Student: The target is 6-carboxy-5,6,7,8-tetrahydropterin synthase: MIYITRKASFNAAHKLSRPDWTEAQNTEVYGKCANPNWHGHNYQLYVTVKGEINPETGFLVDLKWLKDITNTYVVDKIDHKNLNLDVDFMKGKLASTENLAIAIWEELVNLIAESGAQLHSIKIYETENNFVEYFGQ

The starting nanobody is: QVQLQESGGGLVQAGGSLRLSCAASGSIFSIYNKTWYRQAPGKQREWVATMLNYGGTRYASSVEGRFTLSRDNAKNTVYLQMNSLKPEDTAVYYCNLLIDVERYWGQGTQVTVSS

This is the structural model for those sequences.
């Protein structure tokens, strides 16, 4: 079993807000993250895949392919954009880092399966000190 | 142009079997992984199974043990043998290639499993 991780970075704005709550209710629950003017983070994304070495190629996955898939289906759709307004795969979801990790998993899991590998985890740092890691459970 | 054509769909009783075919352009058949997806009404397309370019196979957990991939390289065709069919297998089945980052889809074939 081999594990490979692709690291990517993107910048995005977001806020934590339920549209069925008042501003006061959102502020009580989410605090500063509910600021109506949004705020930005420099996210670090780690996509980890696992599997066996392909006997024809000698590697688990083509790293350029993994980069290109991650950029096309995830990074290029988020980078310099608003998670609440501009990212289709986040539509209707609270723009938390947890939901972002789950949504990115859903965008990639089938593409990775088609390669013969398995998606192992999505890890996202919202800041240097805090990360979410999702294993598809 | 990439060309994919599915066939073999139809109406079948629960517990029955069908074999789907996906014929592809010759040179792309041996180079790229061939994937089956399915889409039930009102649902998202769901990955079903992939034939890897070297002949290995992968299956979604919902179909593993019931569906089997095979291929005929001389005919540039991949087959999906579907056994022990259930009403929840009812869907349009699509053959798909992923070339680099671009997806290429066939037109689809309807599979209907009655109770």
């Amino acid at each position: 079993m081999i594990y490979i991780t692709r690291k990517a970075s993107f910048n995005a704005a977001h806020k934590l807000s339920r549209p069925d709550w008042t501003e006061a209710q959102n502020t009580e629950v989410y605090g500063k993250c509910a600021n109506p003017n949004w705020h930005g983070h420099n996210y670090q994304l780690y996509v980890t895949v696992k599997g066996e070495i392909n006997p024809e190629t000698g590697f688990l996955v083509d790293l350029k392919w993994l980069k290109d898939i991650t950029n096309t289906y995830v990074v290029d759709k988020i980078d310099h954009k608003n998670l609440n307004l501009d990212v289709d795969f986040m539509k209707g979801k609270l723009a938390s880092t947890e939901n972002l990790a789950i949504a990115i998993w859903e965008e990639l899991v089938n593409l990775i399966a088609e390669s013969g590998a398995q998606l192992h985890s999505i890890k996202i740092y919202e800041t240097e000190n805090n990360f979410v890691e999702y294993f598809g459970q | 142009q990439v060309q994919l054509q599915e066939s073999g769909g139809g109406l079948v009783q629960a517990g029955g079997s069908l074999r789907l075919s996906c014929a592809a352009s010759g040179s792309i058949f041996s180079i790229y992984n061939k994937t089956w997806y399915r889409q039930a009404p009102g649902k998202q397309r769901e990955w079903v199974a992939t034939m890897l370019n070297y002949g290995g196979t992968r299956y979604a957990s919902s179909v593993e043990g019931r569906f089997t991939l095979s291929r005929d390289n001389a005919k540039n065709t991949v087959y999906l043998q579907m056994n022990s069919l259930k009403p929840e297998d009812t869907a349009v089945y699509y053959c798909n290639l992923l070339i680099d980052v671009e997806r290429y889809w066939g037109q689809g074939t309807q599979v209907t499993v009655s109770s």

Numbering each chain sequentially, how does the binder sit?

Tutor: Structures and outcomes here are all computed predictions, with no lab measurement. The binder surrounds target E114 with N33, T35, Y37, T50 and R103. Its CDR2 meets loop residues, including target P55 and G116, while CDR3 lies along the target's helical W65 to Y73 stretch.

Student: Does R103->K weaken or strengthen binding?

Tutor: It weakens predicted binding sharply, so R103 stays. Arginine forms a salt bridge with target E114; with lysine, the binder cannot be placed reliably. Charge alone seems insufficient in this setting.

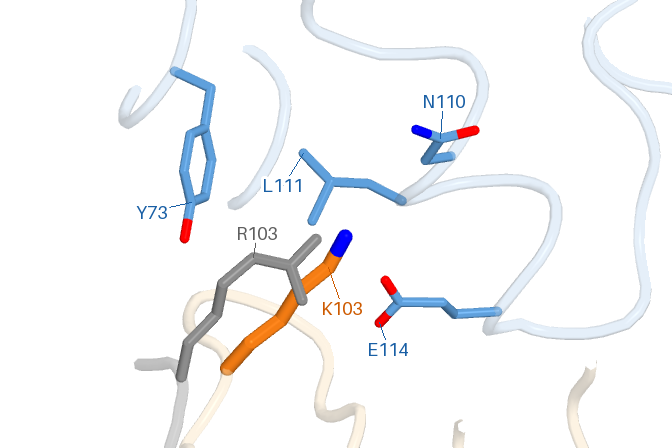
R103->K overlaid on the earlier pose near target Y73 and E114, with the old side chain gray, the new one orange and target residues blue. Throughout, dashed lines are the polar contacts of just the one model drawn; some don't hold up in repeat predictions, and the text doesn't count them.

Student: What is the impact of K34->V?

Tutor: Predicted binding strength increases, and the edit is kept. Neither residue steadily touches the target, and binder W47 loses contact with target N110, so the contacts don't explain the gain.

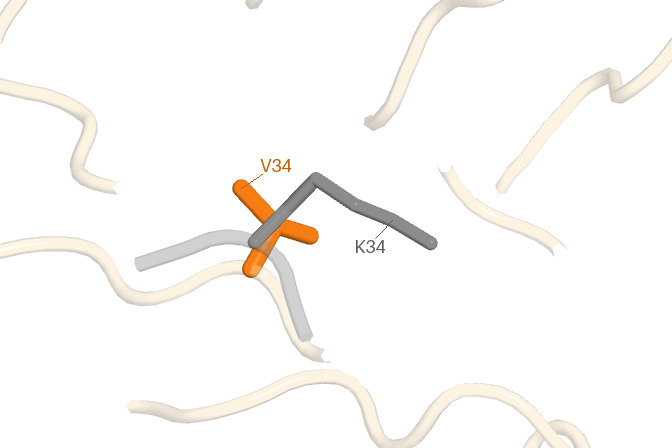
K34->V, with no target residue close enough to draw.

Student: How do you rate L52->R, N53->S and D100->G together?

Tutor: Very harmful, most likely, and they are dropped. L52 rests on target G116, N53 grazes target N54 and E56, and D100's backbone hydrogen-bonds to target W65. The variant has no dependable pose, and no single edit can be blamed.

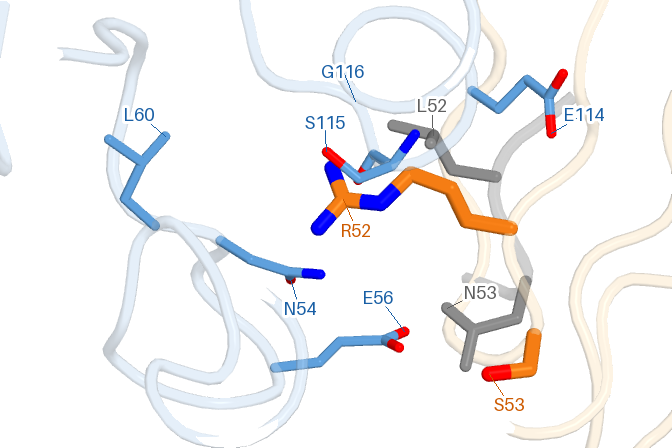
L52->R and N53->S near target N54, E56 and G116.

Student: Do R58->K and L98->S raise binding?

Tutor: They don't; they lower it in the prediction, and neither stays. Lysine touches target G116 without arginine's hydrogen bond to its backbone. Serine bonds to target E114 but gives up leucine's packing against target W65, I69 and L111, perhaps a poor trade.

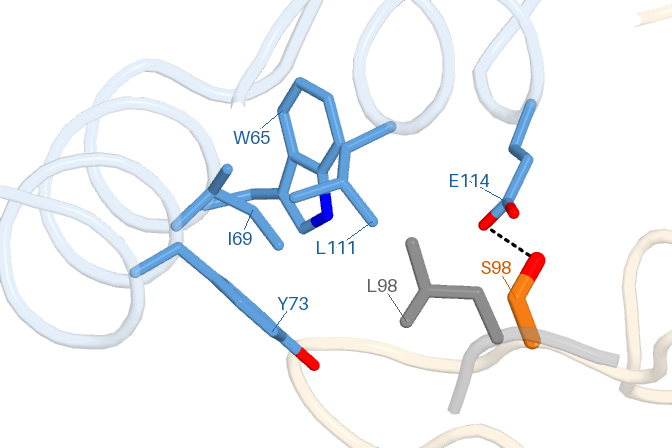
L98->S near target W65, I69, L111 and E114.

Student: Does Y54->V weaken or strengthen binding?

Tutor: It greatly weakens modelled binding, so Y54 remains. Tyrosine lies against target N54, P55 and E56, whereas valine only brushes that loop, probably too small to cover it.

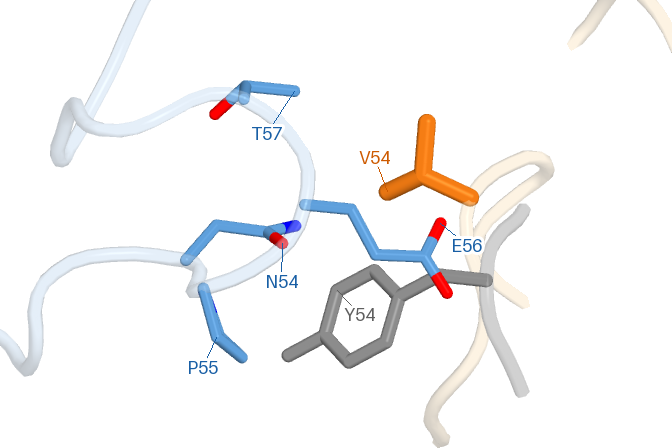
Y54->V beside target N54, P55 and E56.

Student: What impact do Y54->N and D100->T have?

Tutor: Predicted binding strength falls steeply, and both are discarded. No convincing arrangement replaces the one with Y54 on the target loop and D100 bonded to target W65. Losing the ring may matter again, though this round doesn't isolate it.

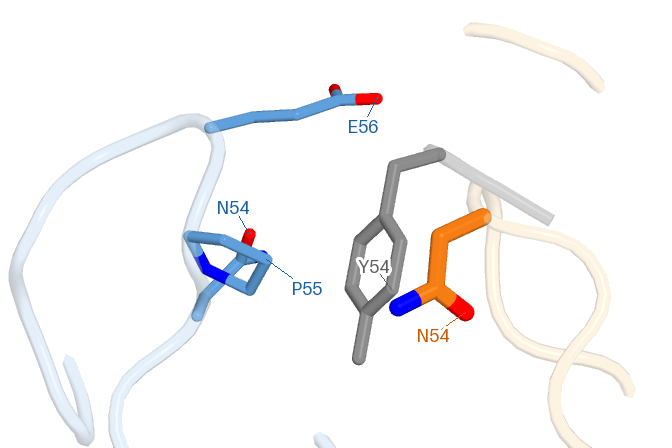
Binder Y54->N beside target N54, P55 and E56.

Student: Rate Y54->L, N96->I and V101->M.

Tutor: Most likely very harmful; the best design so far still carries only K34->V. Besides Y54's loop contact, this alters N96, which skims target E114, and V101, which fits against target D68, I69 and T72. The new pose is too uncertain to show which matters.

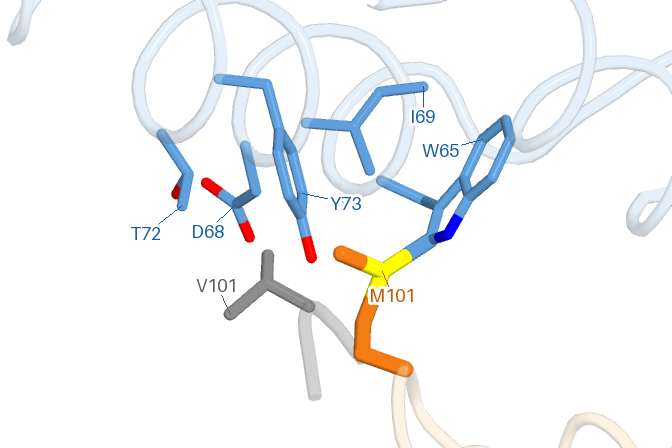
V101->M near target D68, I69, T72 and Y73.

Student: Do T50->V and N96->H raise binding?

Tutor: They do in the prediction, and both carry forward. Valine sits against target E114 as threonine does, while histidine turns a marginal contact with that glutamate into a hydrogen bond. Binder R103 also gains contact with target Y73. Histidine's longer reach plausibly helps, but the edits come together.

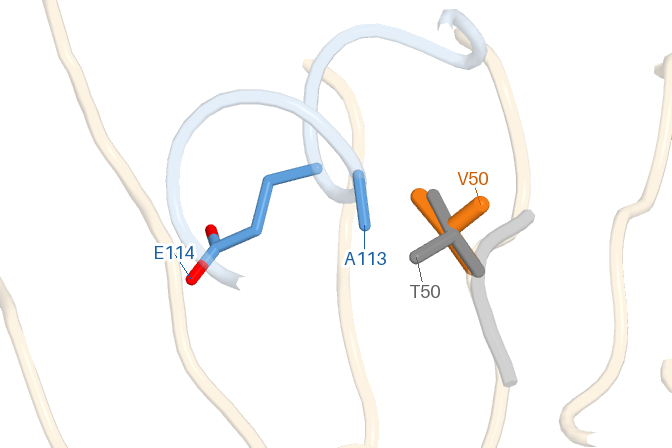
T50->V beside target A113 and E114.

Student: Do H96->N and R103->K weaken or strengthen binding?

Tutor: They weaken computed binding and are set aside. Target E114 loses both the histidine's hydrogen bond and the arginine's salt bridge, with lysine lying against target Y73 and L111. The carboxylate may be left short of partners.

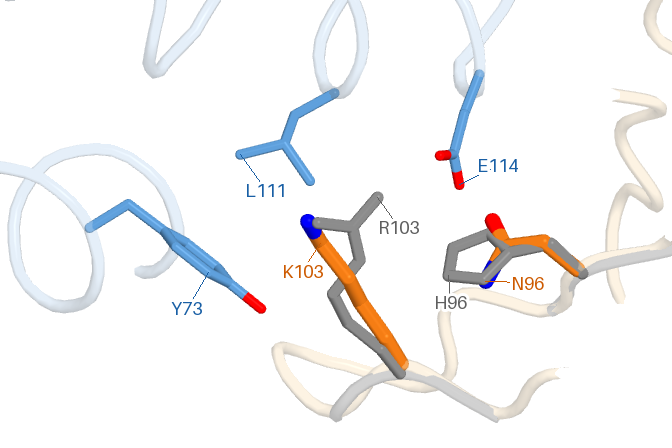
H96->N and R103->K near target Y73, L111 and E114.

Student: What is the impact of I31->K, G56->A and R103->K?

Tutor: Predicted binding strength increases, making this the best design so far. Positions 31 and 56 have no stable target contact before or after, and lysine keeps contact with target Y73 but loses the salt bridge, so the gain is unexplained. Perhaps H96, absent from both earlier lysine variants, makes that bridge dispensable.

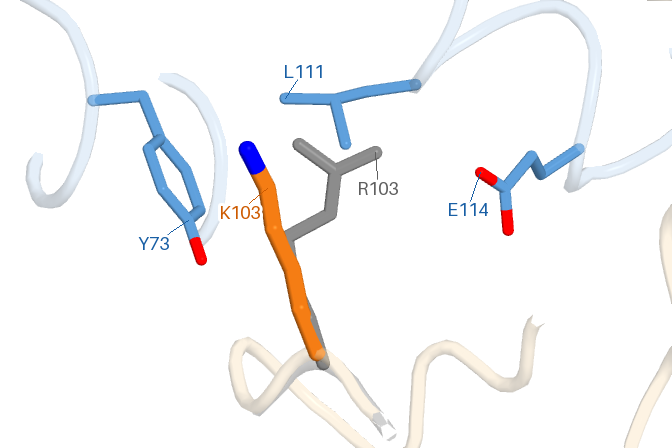
R103->K near target Y73, L111 and E114.

Student: How do L52->Q, Y54->H and K103->V rate?

Tutor: Very harmful, most likely, so none is kept. Glutamine adds a hydrogen bond to target S115's backbone, and histidine adds one to target N54 while retaining the loop packing. However, valine hardly reaches target Y73, binder L98 leaves target W65, and binder T35 loses a hydrogen bond it has acquired with target E114. Those losses may outweigh the additions.

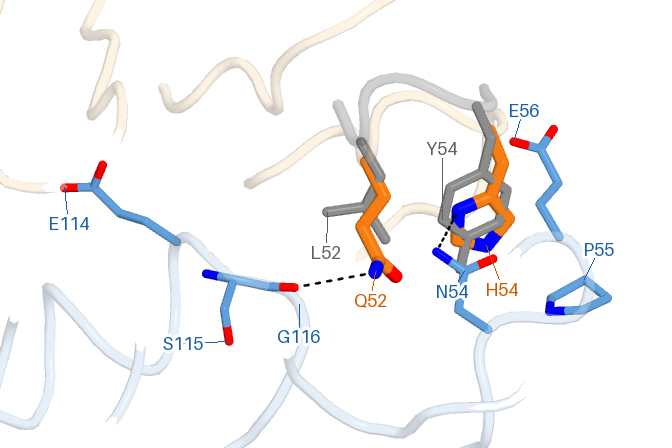
L52->Q and Y54->H near target N54, P55, S115 and G116.

Student: Do T35->I and D100->T raise binding?

Tutor: They don't; expected binding drops sharply, and both are rejected. No trustworthy pose emerges. Isoleucine lacks the hydroxyl that T35 offers target E114, and threonine might disturb position 100's backbone bond to target W65.

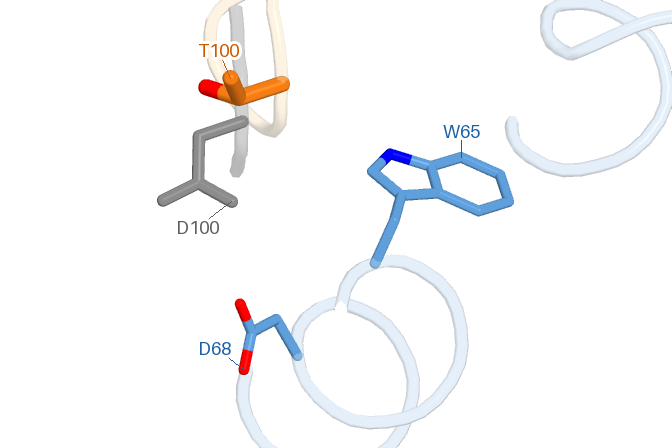
D100->T near target W65 and D68.

Student: Does N33->T weaken or strengthen binding?

Tutor: It weakens predicted binding greatly, so N33 stays. Asparagine hydrogen-bonds to target E114's backbone; threonine scarcely touches that residue, and binder H96 stops packing against it. The amide's reach probably matters.

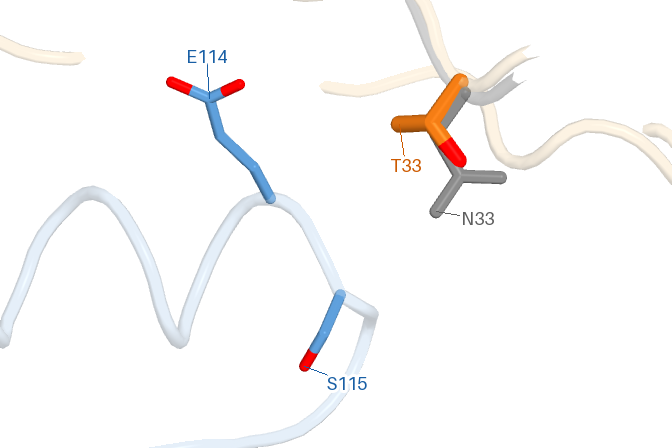
N33->T beside target E114 and S115.

Student: What impact do N33->Q and L97->Q have?

Tutor: Modelled binding strength decreases, and neither is retained. Position 97 only grazes target E114 either way, but Q33 loses the backbone bond, suggesting that a longer amide fits poorly. Binder T35's hydrogen bond and some packing by H96 and L98 also disappear.

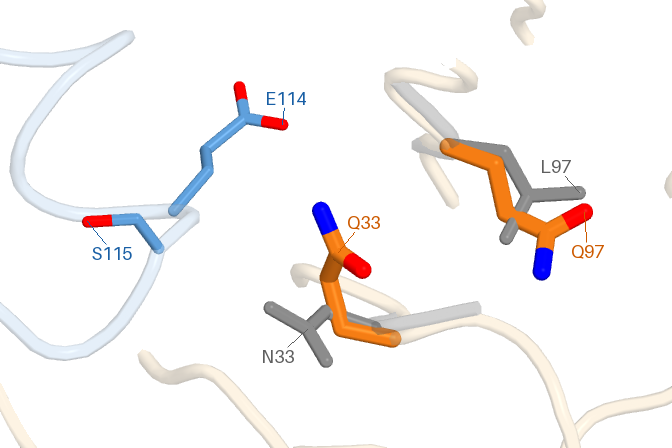
N33->Q and L97->Q near target E114 and S115.

Student: Rate D100->L, V101->G and K103->F.

Tutor: Most likely very harmful, and they are dropped. Phenylalanine still meets target Y73, but positions 100 and 101 disengage, losing valine's packing and their backbone bonds to target W65 and Y73. Removing the like charge near target D68 apparently cannot compensate, and glycine may loosen the loop.

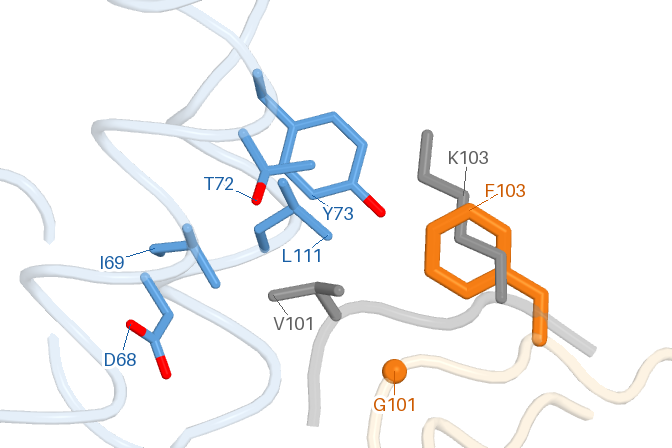
V101->G and K103->F near target D68, I69, T72 and Y73.

Student: Do T35->H and L52->N raise binding?

Tutor: They don't; predicted binding is far lower, so neither stays. T35 bonds to target E114 and L52 covers target G116, whereas the variant's placement is uncertain. Histidine may crowd the glutamate, or asparagine may pack less well than leucine.

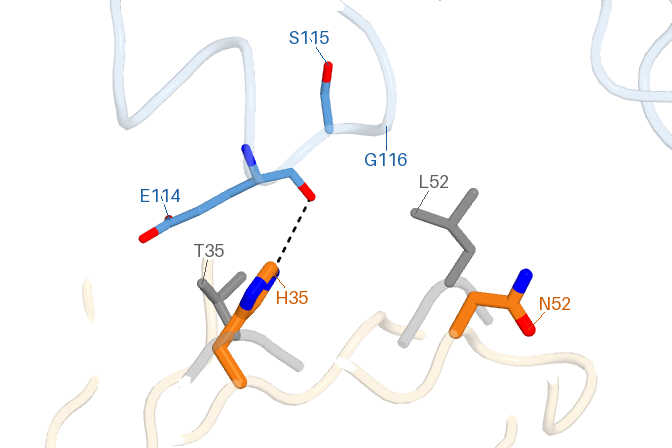
T35->H and L52->N near target E114, S115 and G116.

Student: Which design is best overall?

Tutor: The one carrying I31->K, K34->V, T50->V, G56->A, N96->H and R103->K. It has a confidently modelled interface and is predicted to bind far better than the start: QVQLQESGGGLVQAGGSLRLSCAASGSIFSKYNVTWYRQAPGKQREWVAVMLNYGATRYASSVEGRFTLSRDNAKNTVYLQMNSLKPEDTAVYYCHLLIDVEKYWGQGTQVTVSS

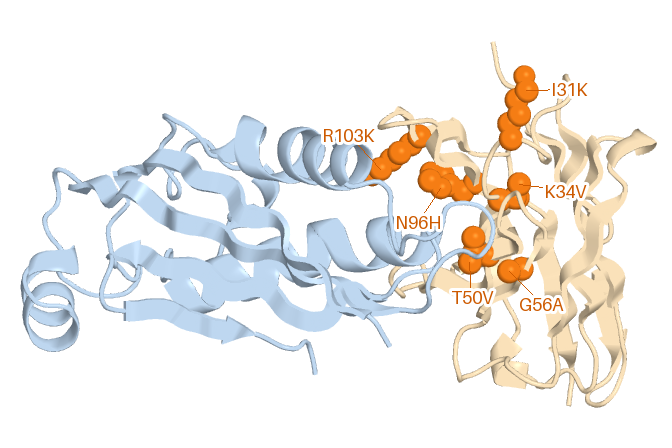
The final complex, with the target pale blue, the binder pale orange and side chains that differ from the start as orange spheres.

Student: What does this target want from a binder?

Tutor: The predictions favor hydrogen-bond donors around target E114: binder N33 for its backbone, along with T35, Y37 and H96, with V50 packed beside them. They favor Y54's broad ring on the target's N54 to E56 loop, and L52 over target G116. Along the target's W65 to Y73 helix, they favor hydrophobic L98 and V101, plus backbone bonds from binder positions 100 and 101. Position 103 seems to suit a long, positive side chain, with lysine faring well only alongside H96.

They argue against shrinking binder Y54 or replacing N33 and, less directly, against stripping CDR3's packing or assuming that extra hydrogen bonds repay lost contacts.